Side-chain swaps in a nanobody directed at a bacterial histidine kinase

The target was a bacterial histidine kinase, or possibly a single domain of one. The site was a mostly helical surface where hydrophobic side chains lie among glutamates and other polar residues. No binding was measured, and every structure and effect described here came from a computational prediction.

Target sequence: MLATLQHHASAINWQQLLSEIISSFDCTTGTIHFLDKDSGMLKLKAQQGIPEFLVPKLSEIPIGKGMAGIAAERKEPVEMCNLQTDNSGVARPAAKETKVEGSIAVPMLLKGNLYGTLGIAKPVPYDFTKEEQNSLMQIGEEMSRYIQEHATAGSSSV

Starting nanobody sequence: QVQLVESGGGLVQAGGSLRLSCAASRRNKIILTTAWFRQAPGKEREFVAKIQWIGGSTTYGDSVKGRFTISRDNAEYLVYLQMDSLKPEDTAVYYCAAAEYLLRGTSPGDFDYWGQGTQVTVSS

The predicted pose of the binder on its target:
């Protein structure tokens, strides 16, 4: 296997993509988590607007826990109009410390297969419209397509 | 809520260079593929180049490969087409086009958003 080919496959700037998504949806805060198939955990890949002391608490999220974990488990968007007033237990305590209110997490899916989650939030109560949720789902699908295509990069060296 | 505005067109002598720019404005949308097409009088729109936001992958039409370069300035939401070694047959209206997904194809029908076009004229 040629080392130079492996280096080429890592050109994506996930942090910059996240920043552009946040800005486009008039949000201030966001995360990208990738599904780690070996552990079954969602692992933090990029974030914006999370206080540094909270980042370790959001770095690995079990499927089924928190907004991201529940979005991954259900394979559908999970929305909270006001995360600060939530009584459902869906938002983890660390998420409430971010001081965001309107929040959504979407699964990153391609043909029903989970690749991760995309979350965004803002510091005011907000109900994301169906159109906005569909746009986020579409963005997640394209991110998943990129991940899938580059998961086969090792075979390109033969 | 995507608007695309091209600029940088004009008149240039054969062998010369031009740089076209495509400025995008958008709300609640993410552009993941940007392309340039061109249309000469009496002809169909022809694919020129595309760039994908994720990964920066580029694709070129056969007639322009090696002479044209597409690039993106992420900080300014700008996509450029650097056109070098221009020929009279490059004379056309150049259109910026965009899609909200990673496109594998190069068909005009695959793109949802279009600019108004900018004229490039290459004189012999």
């Amino acid at each position: 296997m040629l080392a130079t080919l492996q280096h080429h496959a890592s050109a994506i700037n996930w942090q910059q993509l996240l920043s552009e998504i946040i800005s486009s949806f008039d949000c201030t805060t966001g995360t990208i988590h990738f599904l780690d198939k070996d552990s079954g955990m969602l692992k933090l890949k990029a974030q914006q607007g999370i206080p540094e002391f909270l980042v370790p608490k959001l770095s690995e999220i079990p499927i089924g826990k928190g907004m991201a974990g529940i979005a991954a488990e259900r394979k559908e968007p999970v929305e909270m109009c006001n995360l600060q007033t939530d009584n459902s237990g869906v938002a983890r305590p660390a998420a409430k410390e971010t001081k965001v209110e309107g929040s959504i997490a979407v699964p990153m899916l391609l043909k029903g297969n989970l690749y991760g989650t995309l979350g965004i939030a803002k510091p005011v109560p907000y109900d994301f419209t169906k159109e906005e949720q569909n746009s986020l789902m579409q963005i997640g699908e394209e991110m998943s397509r990129y991940i899938q295509e580059h998961a086969t990069a090792g075979s390109s060296s033969v | 809520q995507v608007q695309l505005v091209e600029s940088g067109g004009g008149l240039v002598q054969a062998g010369g260079s031009l740089r076209l720019s495509c400025a995008a404005s958008r709300r609640n949308k993410i552009i993941l593929t940007t392309a340039w097409f061109r249309q000469a009088p009496g002809k169909e729109r022809e694919f020129v180049a595309k760039i994908q936001w994720i990964g920066g992958s580029t694709t070129y039409g056969d007639s322009v490969k090696g002479r044209f370069t597409i690039s993106r300035d992420n900080a300014e939401y700008l996509v450029y087409l650097q056109m070098d070694s221009l020929k009279p047959e490059d004379t056309a209206v150049y259109y910026c086009a965009a899609a909200e997904y990673l496109l594998r194809g190069t068909s005009p029908g695959d793109f949802d958003y279009w600019g108004q076009g900018t004229q490039v004229t290459v004189s012999s």

Residues are numbered sequentially along each chain, without an antibody numbering scheme. In the starting model, the nanobody's CDR1 lay across target E20, I21, S24 and I139. CDR2 reached target I12, L17 and Y146, while CDR3 met target E142 and E149. The framework also took part, with its R72 forming a salt bridge to target E20. Each variant was made from, and compared with, the best design so far, called the working design. All swaps were in the nanobody.

The first variant combined I30→M in CDR1 with L102→F in CDR3. I30 had packed against target E20, I21, S24 and I139, and L102 had rested on target E142 and formed a backbone hydrogen bond with it. The pair was predicted to destabilize the complex and was not kept. The model could not place this variant reliably. Both replacements were hydrophobic, so shape may have been the problem, but neither swap could be singled out.

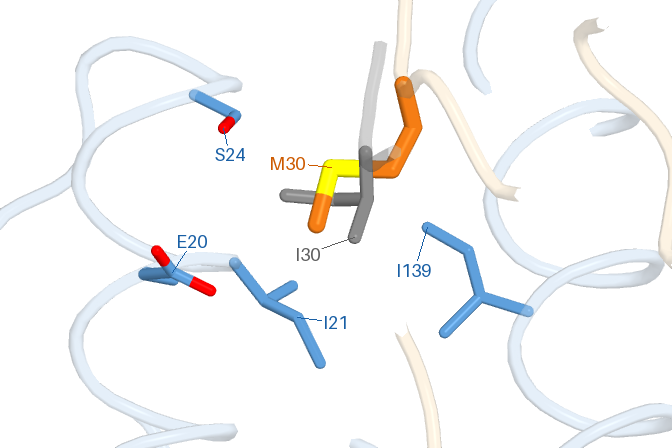
The I30→M swap beside target E20, I21, S24 and I139, with the old side chain in gray, the new one in orange and target residues in blue. In every panel, a dashed line is a polar contact in that particular model; the text goes by what most predictions agree on, which may be fewer bonds.

Next came I54→M in CDR2 with Y101→K in CDR3. I54 had sat against target I12, L17 and Y146, and Y101 against target E142. Together the swaps were predicted to stabilize the complex, and both entered the working design. M54 reached target W14, L17, E142, M143 and Y146, while K101 stayed on E142. A flexible methionine may have fitted this largely hydrophobic patch better, and lysine may have complemented the glutamate, although their contributions were not separable here.

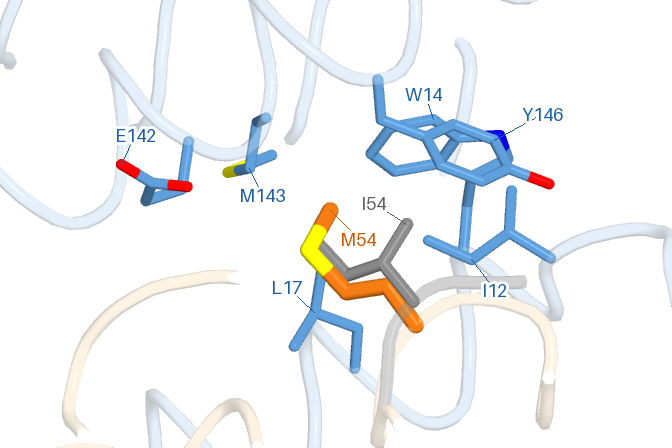
The I54→M swap with target I12, W14, L17, E142, M143 and Y146.

G55→E replaced a CDR2 glycine that had only grazed target A11, I12 and Y146. The model predicted a more stable complex, so the glutamate was carried forward. E55 merely brushed target A9, although nanobody W53 gained a contact with target Q16. Such light contact did not explain the gain; replacing a flexible glycine may have steadied the loop.

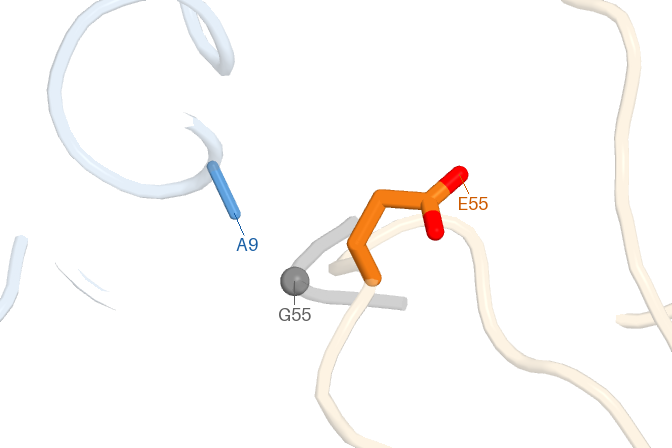
The G55→E swap near target A9, with the old binder laid onto the new pose.

In CDR1, R27→K exchanged one basic residue for another. By this stage R27 made only glancing contact with target S24. Predicted stability was essentially unchanged, and arginine stayed. K27 touched S24 just as lightly, suggesting that little depended on the choice between these side chains.

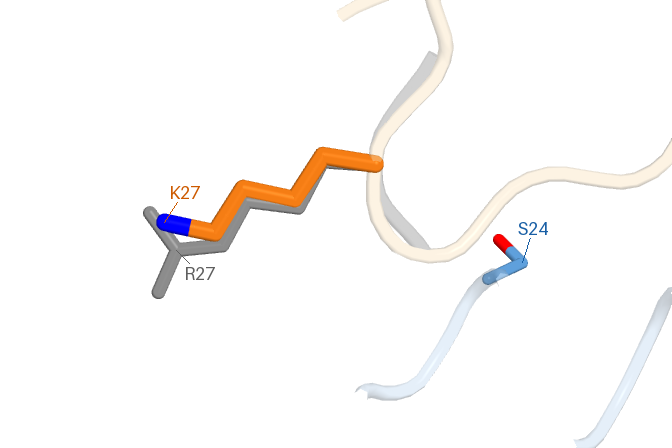
The R27→K swap next to target S24.

The following variant paired L32→Y in CDR1 with E55→Q. L32 had packed on target E142, whereas E55 had scarcely met target A9. These swaps were predicted to destabilize the complex severely and were discarded. No dependable binding arrangement emerged. The aromatic ring may have crowded the interface, but the loss of charge at position 55 could also have contributed.

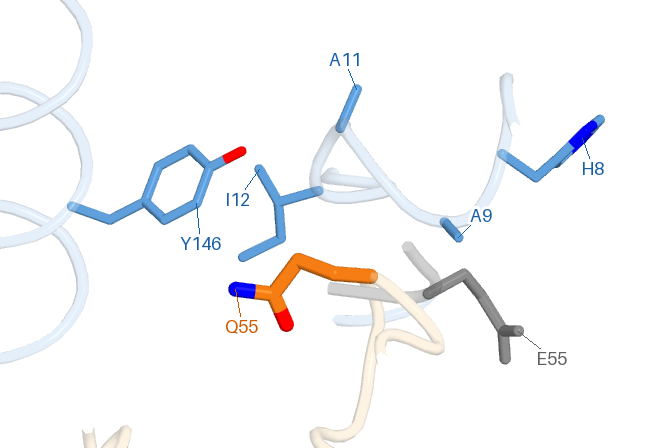
The E55→Q swap with target H8, A9, A11, I12 and Y146.

M54→I restored the original residue at a position where methionine was then packing on target Y146. The reversal was predicted to destabilize the complex, and M54 was retained. I54 touched target I12, L17 and Y146, so lost packing did not account for the result. The comparison nevertheless showed a computed preference for methionine over isoleucine, perhaps because an unbranched chain adapts more easily.

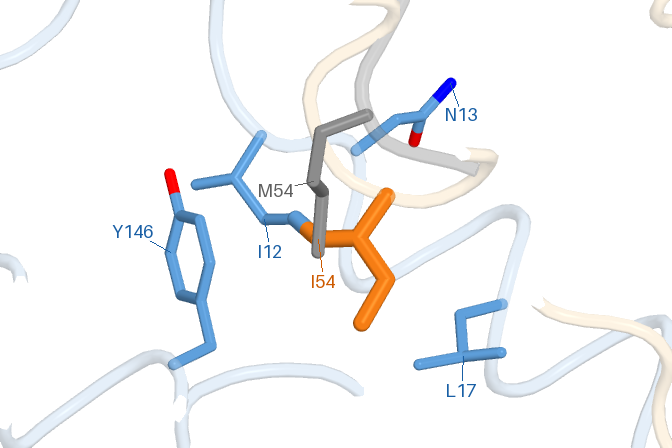
The M54→I swap among target I12, N13, L17 and Y146.

R27→T and L32→I were then made together in CDR1, where R27 had skimmed target S24 and L32 had leaned on target E142. A large destabilization was predicted, leaving the working design as it was. The variant's position on the target was uncertain. Both new residues branch at the beta carbon, which might have disturbed the loop, but either swap could have been responsible.

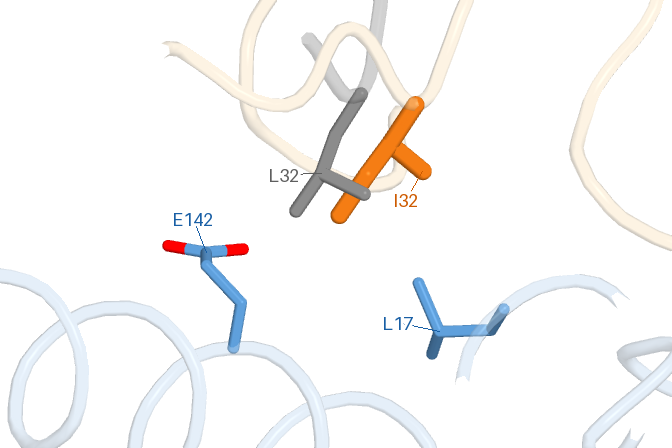
The L32→I swap beside target L17 and E142.

Another variant carried N28→V in CDR1 and W53→V in CDR2. N28 had hydrogen-bonded to target S24, S135 and E132 and packed on F25 and E132. W53 had covered target Q16, L17 and E20, with a hydrogen bond to E20. The combination was predicted to destabilize the complex greatly and was dropped. It yielded no trustworthy model of the interface. Valine cannot form side-chain hydrogen bonds, so disruption of the polar network around N28 was a plausible cause, though it was not tested alone.

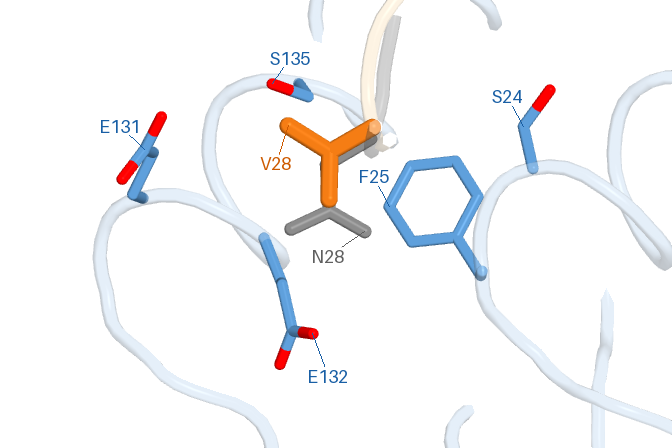
The N28→V swap with target S24, F25, E131, E132 and S135.

I30→D put a carboxylate in place of the side chain packed against target E20, I21 and I139. This single swap was predicted to destabilize the complex sharply, and it was rejected. The model found no convincing fit. Aspartate would probably have been costly to bury against the target's isoleucines, and may also have been repelled by E20.

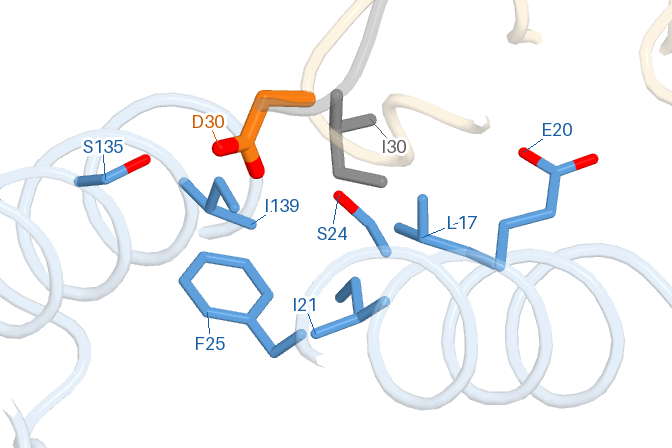
The I30→D swap near target E20, I21 and I139, with the variant laid onto the earlier design's pose.

I30→L altered the branching of the same side chain, again starting from contacts with target E20, I21 and I139. The complex was predicted to be about as stable as before, and I30 remained. Leucine kept target I21 and I139 and touched L17 in place of E20. The patch apparently accepted either branched hydrocarbon of this size.

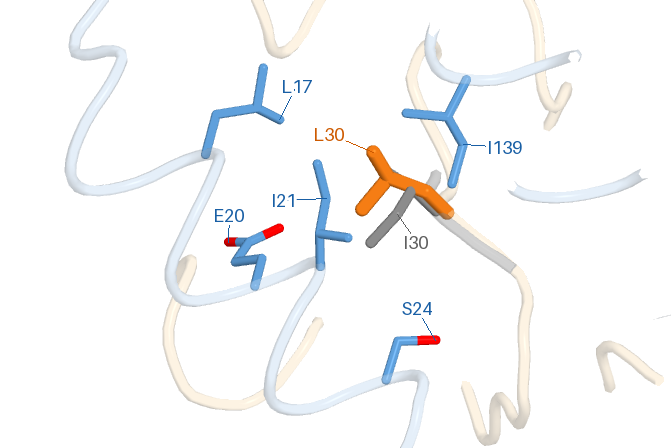
The I30→L swap with target L17, E20, I21, S24 and I139.

L32→K was next combined with L102→I. L32 had lain against target E142, while L102 had formed a backbone hydrogen bond with that residue and packed on target Y146. The prediction was for a far less stable complex, so neither swap was adopted. The contacts could not be assigned with confidence. Placing a positive charge near E142 was evidently not sufficient, although the altered branching at position 102 clouded the interpretation.

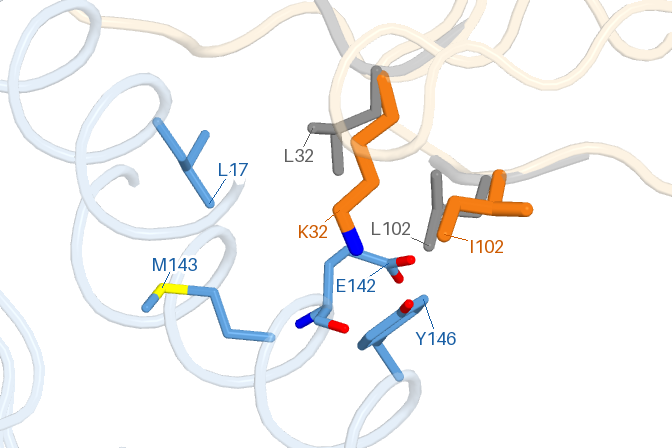
The L102→I and L32→K swaps near target L17, E142, M143 and Y146, with the variant laid onto the earlier design's pose.

E100→D shortened an acidic CDR3 residue that had been at the fringe of target Q138 and E142. It was predicted to stabilize the complex and joined the working design. D100 still brushed E142. Elsewhere, nanobody R26 gained a hydrogen bond to the backbone of target E20, and M54 packed on target W14. The benefit may have been indirect, with the shorter side chain letting the nanobody settle slightly differently.

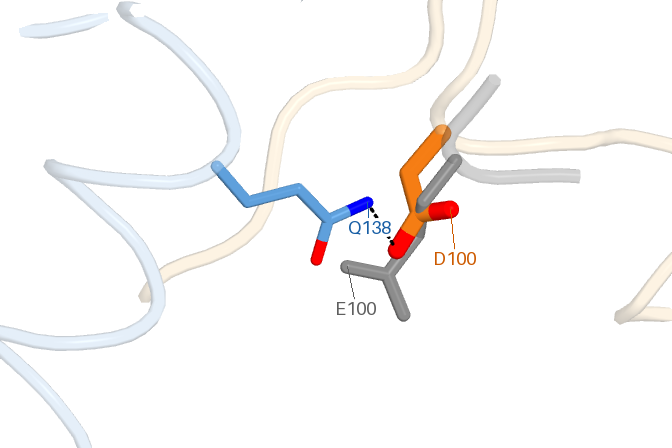
The E100→D swap near target Q138.

L32→S changed only the leucine that packed on target E142. The swap was predicted to destabilize the complex markedly and was set aside. The model no longer settled on a credible placement. This isolated position 32 as important despite its modest contact, perhaps because leucine filled space at the interface or supported the neighboring loops.

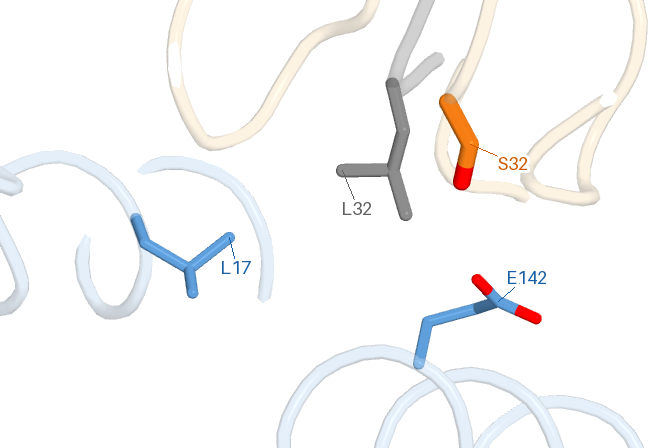
The L32→S swap beside target L17 and E142.

M54→S and E55→G reduced adjacent CDR2 side chains. M54 had by then been packing on target I12, W14, L17, M143 and Y146, and E55 on Y146. The pair was predicted to destabilize the complex, and both earlier residues were kept. S54 retained only target I12, while G55 lightly touched A9, S10 and A11. Lost hydrophobic packing and a looser loop were both plausible causes.

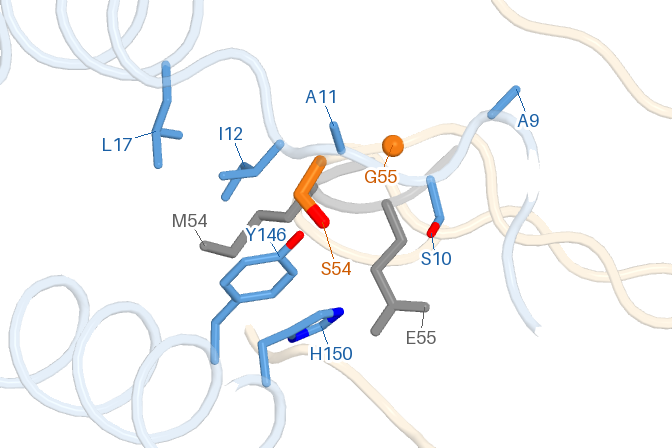
The M54→S and E55→G swaps with target A9, S10, A11, I12, L17, Y146 and H150.

K101→N removed the positive charge from a residue lying against target E142. Destabilization was predicted, so lysine stayed. N101 still packed on E142, but nanobody R26 lost its hydrogen bond to the target E20 backbone and its packing on S24. Lysine's length or charge may have helped to position the whole nanobody on this acidic surface.

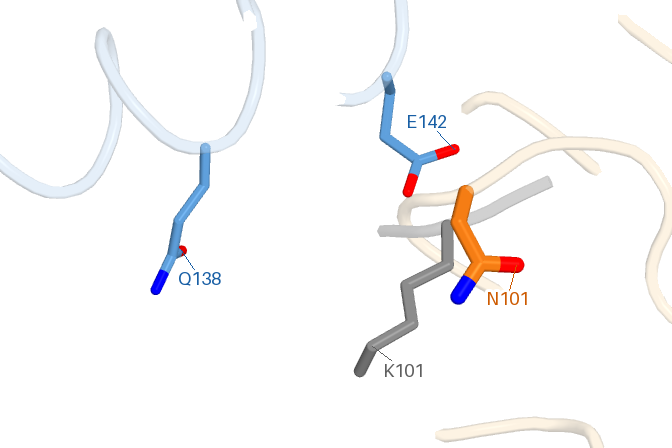
The K101→N swap beside target Q138 and E142.

W53→N substituted a small amide for the ring that had packed on target Q16, L17 and E20. This swap was predicted to stabilize the complex strongly, and it became part of the working design. N53 itself made no consistent contact with the target. Instead, nanobody M54 left target W14 and Y146, packed on Q16 and E20, and formed a backbone-to-backbone hydrogen bond with N13. The tryptophan had probably occupied space that its neighbor could use better. Valine had also reduced the bulk here, but N28→V may have masked any benefit.

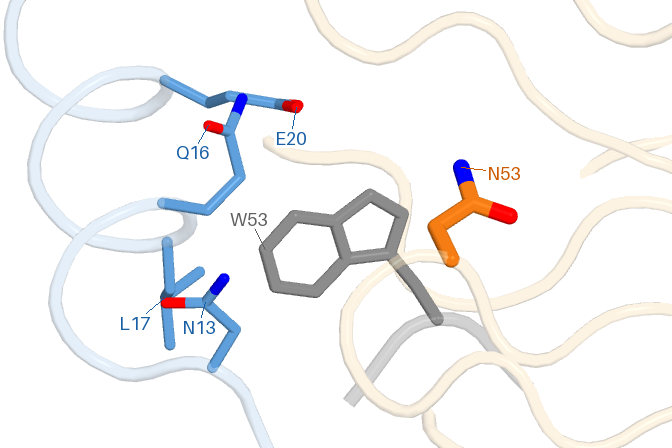
The W53→N swap with target N13, Q16, L17 and E20.

L32→N introduced an amide in place of the leucine resting on target E142. The complex was predicted to be greatly destabilized, and L32 was preserved. No reliable interface was obtained. Asparagine resembles leucine in outline but is polar, which suggested that the position needed hydrophobic character as well as a suitable shape.

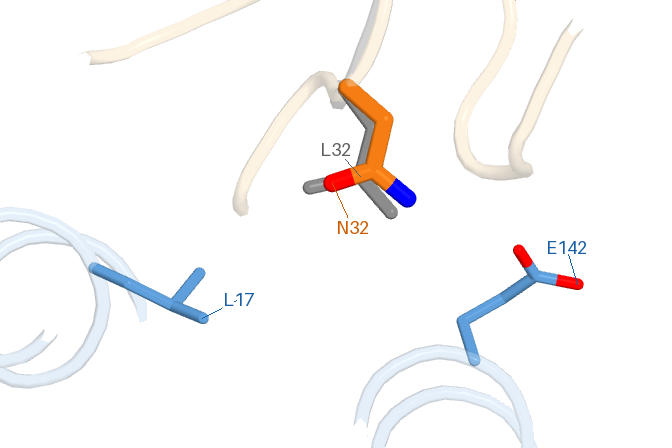
The L32→N swap near target L17 and E142, with the variant laid onto the earlier design's pose.

The best design overall carried W53→N, I54→M, G55→E, E100→D and Y101→K. Its interface was modelled with confidence, and it was predicted to form a far more stable complex than the starting nanobody.

Final nanobody sequence: QVQLVESGGGLVQAGGSLRLSCAASRRNKIILTTAWFRQAPGKEREFVAKIQNMEGSTTYGDSVKGRFTISRDNAEYLVYLQMDSLKPEDTAVYYCAAADKLLRGTSPGDFDYWGQGTQVTVSS

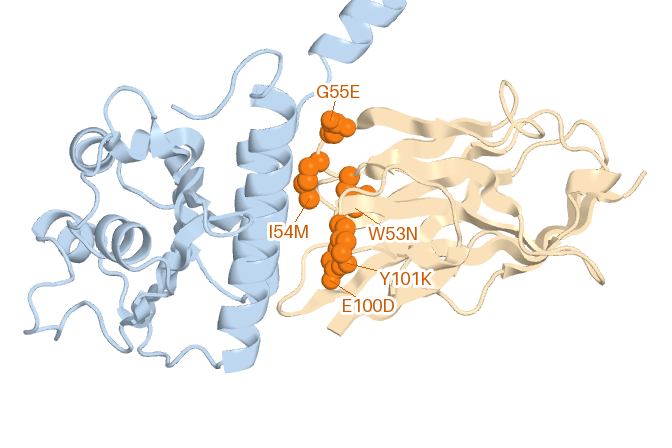
The whole final complex, with the target in pale blue, the binder in pale orange and the side chains that differ from the start as orange spheres.

For this target, the predictions favored a CDR1 with isoleucine or leucine at position 30, against target I21 and I139, and leucine at position 32, against target E142. Nanobody N28 held hydrogen bonds to target S24 and S135 and seemed worth preserving, while position 27 accepted arginine or lysine. In CDR2, they favored a small asparagine at 53, a flexible methionine at 54 to cover target I12, Q16, L17 and E20, and glutamate over glycine at 55. In CDR3, aspartate was preferred at 100 and lysine at 101, with L102 retained against target E142 and Y146. Salt bridges from nanobody R72 to target E20 and from R104 to target E149 persisted, although neither was tested.

The predictions argued against an acid at position 30, tryptophan at 53, and isoleucine in place of M54. Above all, they argued against replacing L32: serine and asparagine were each predicted to be strongly destabilizing alone, as were the paired swaps that put tyrosine, isoleucine or lysine there.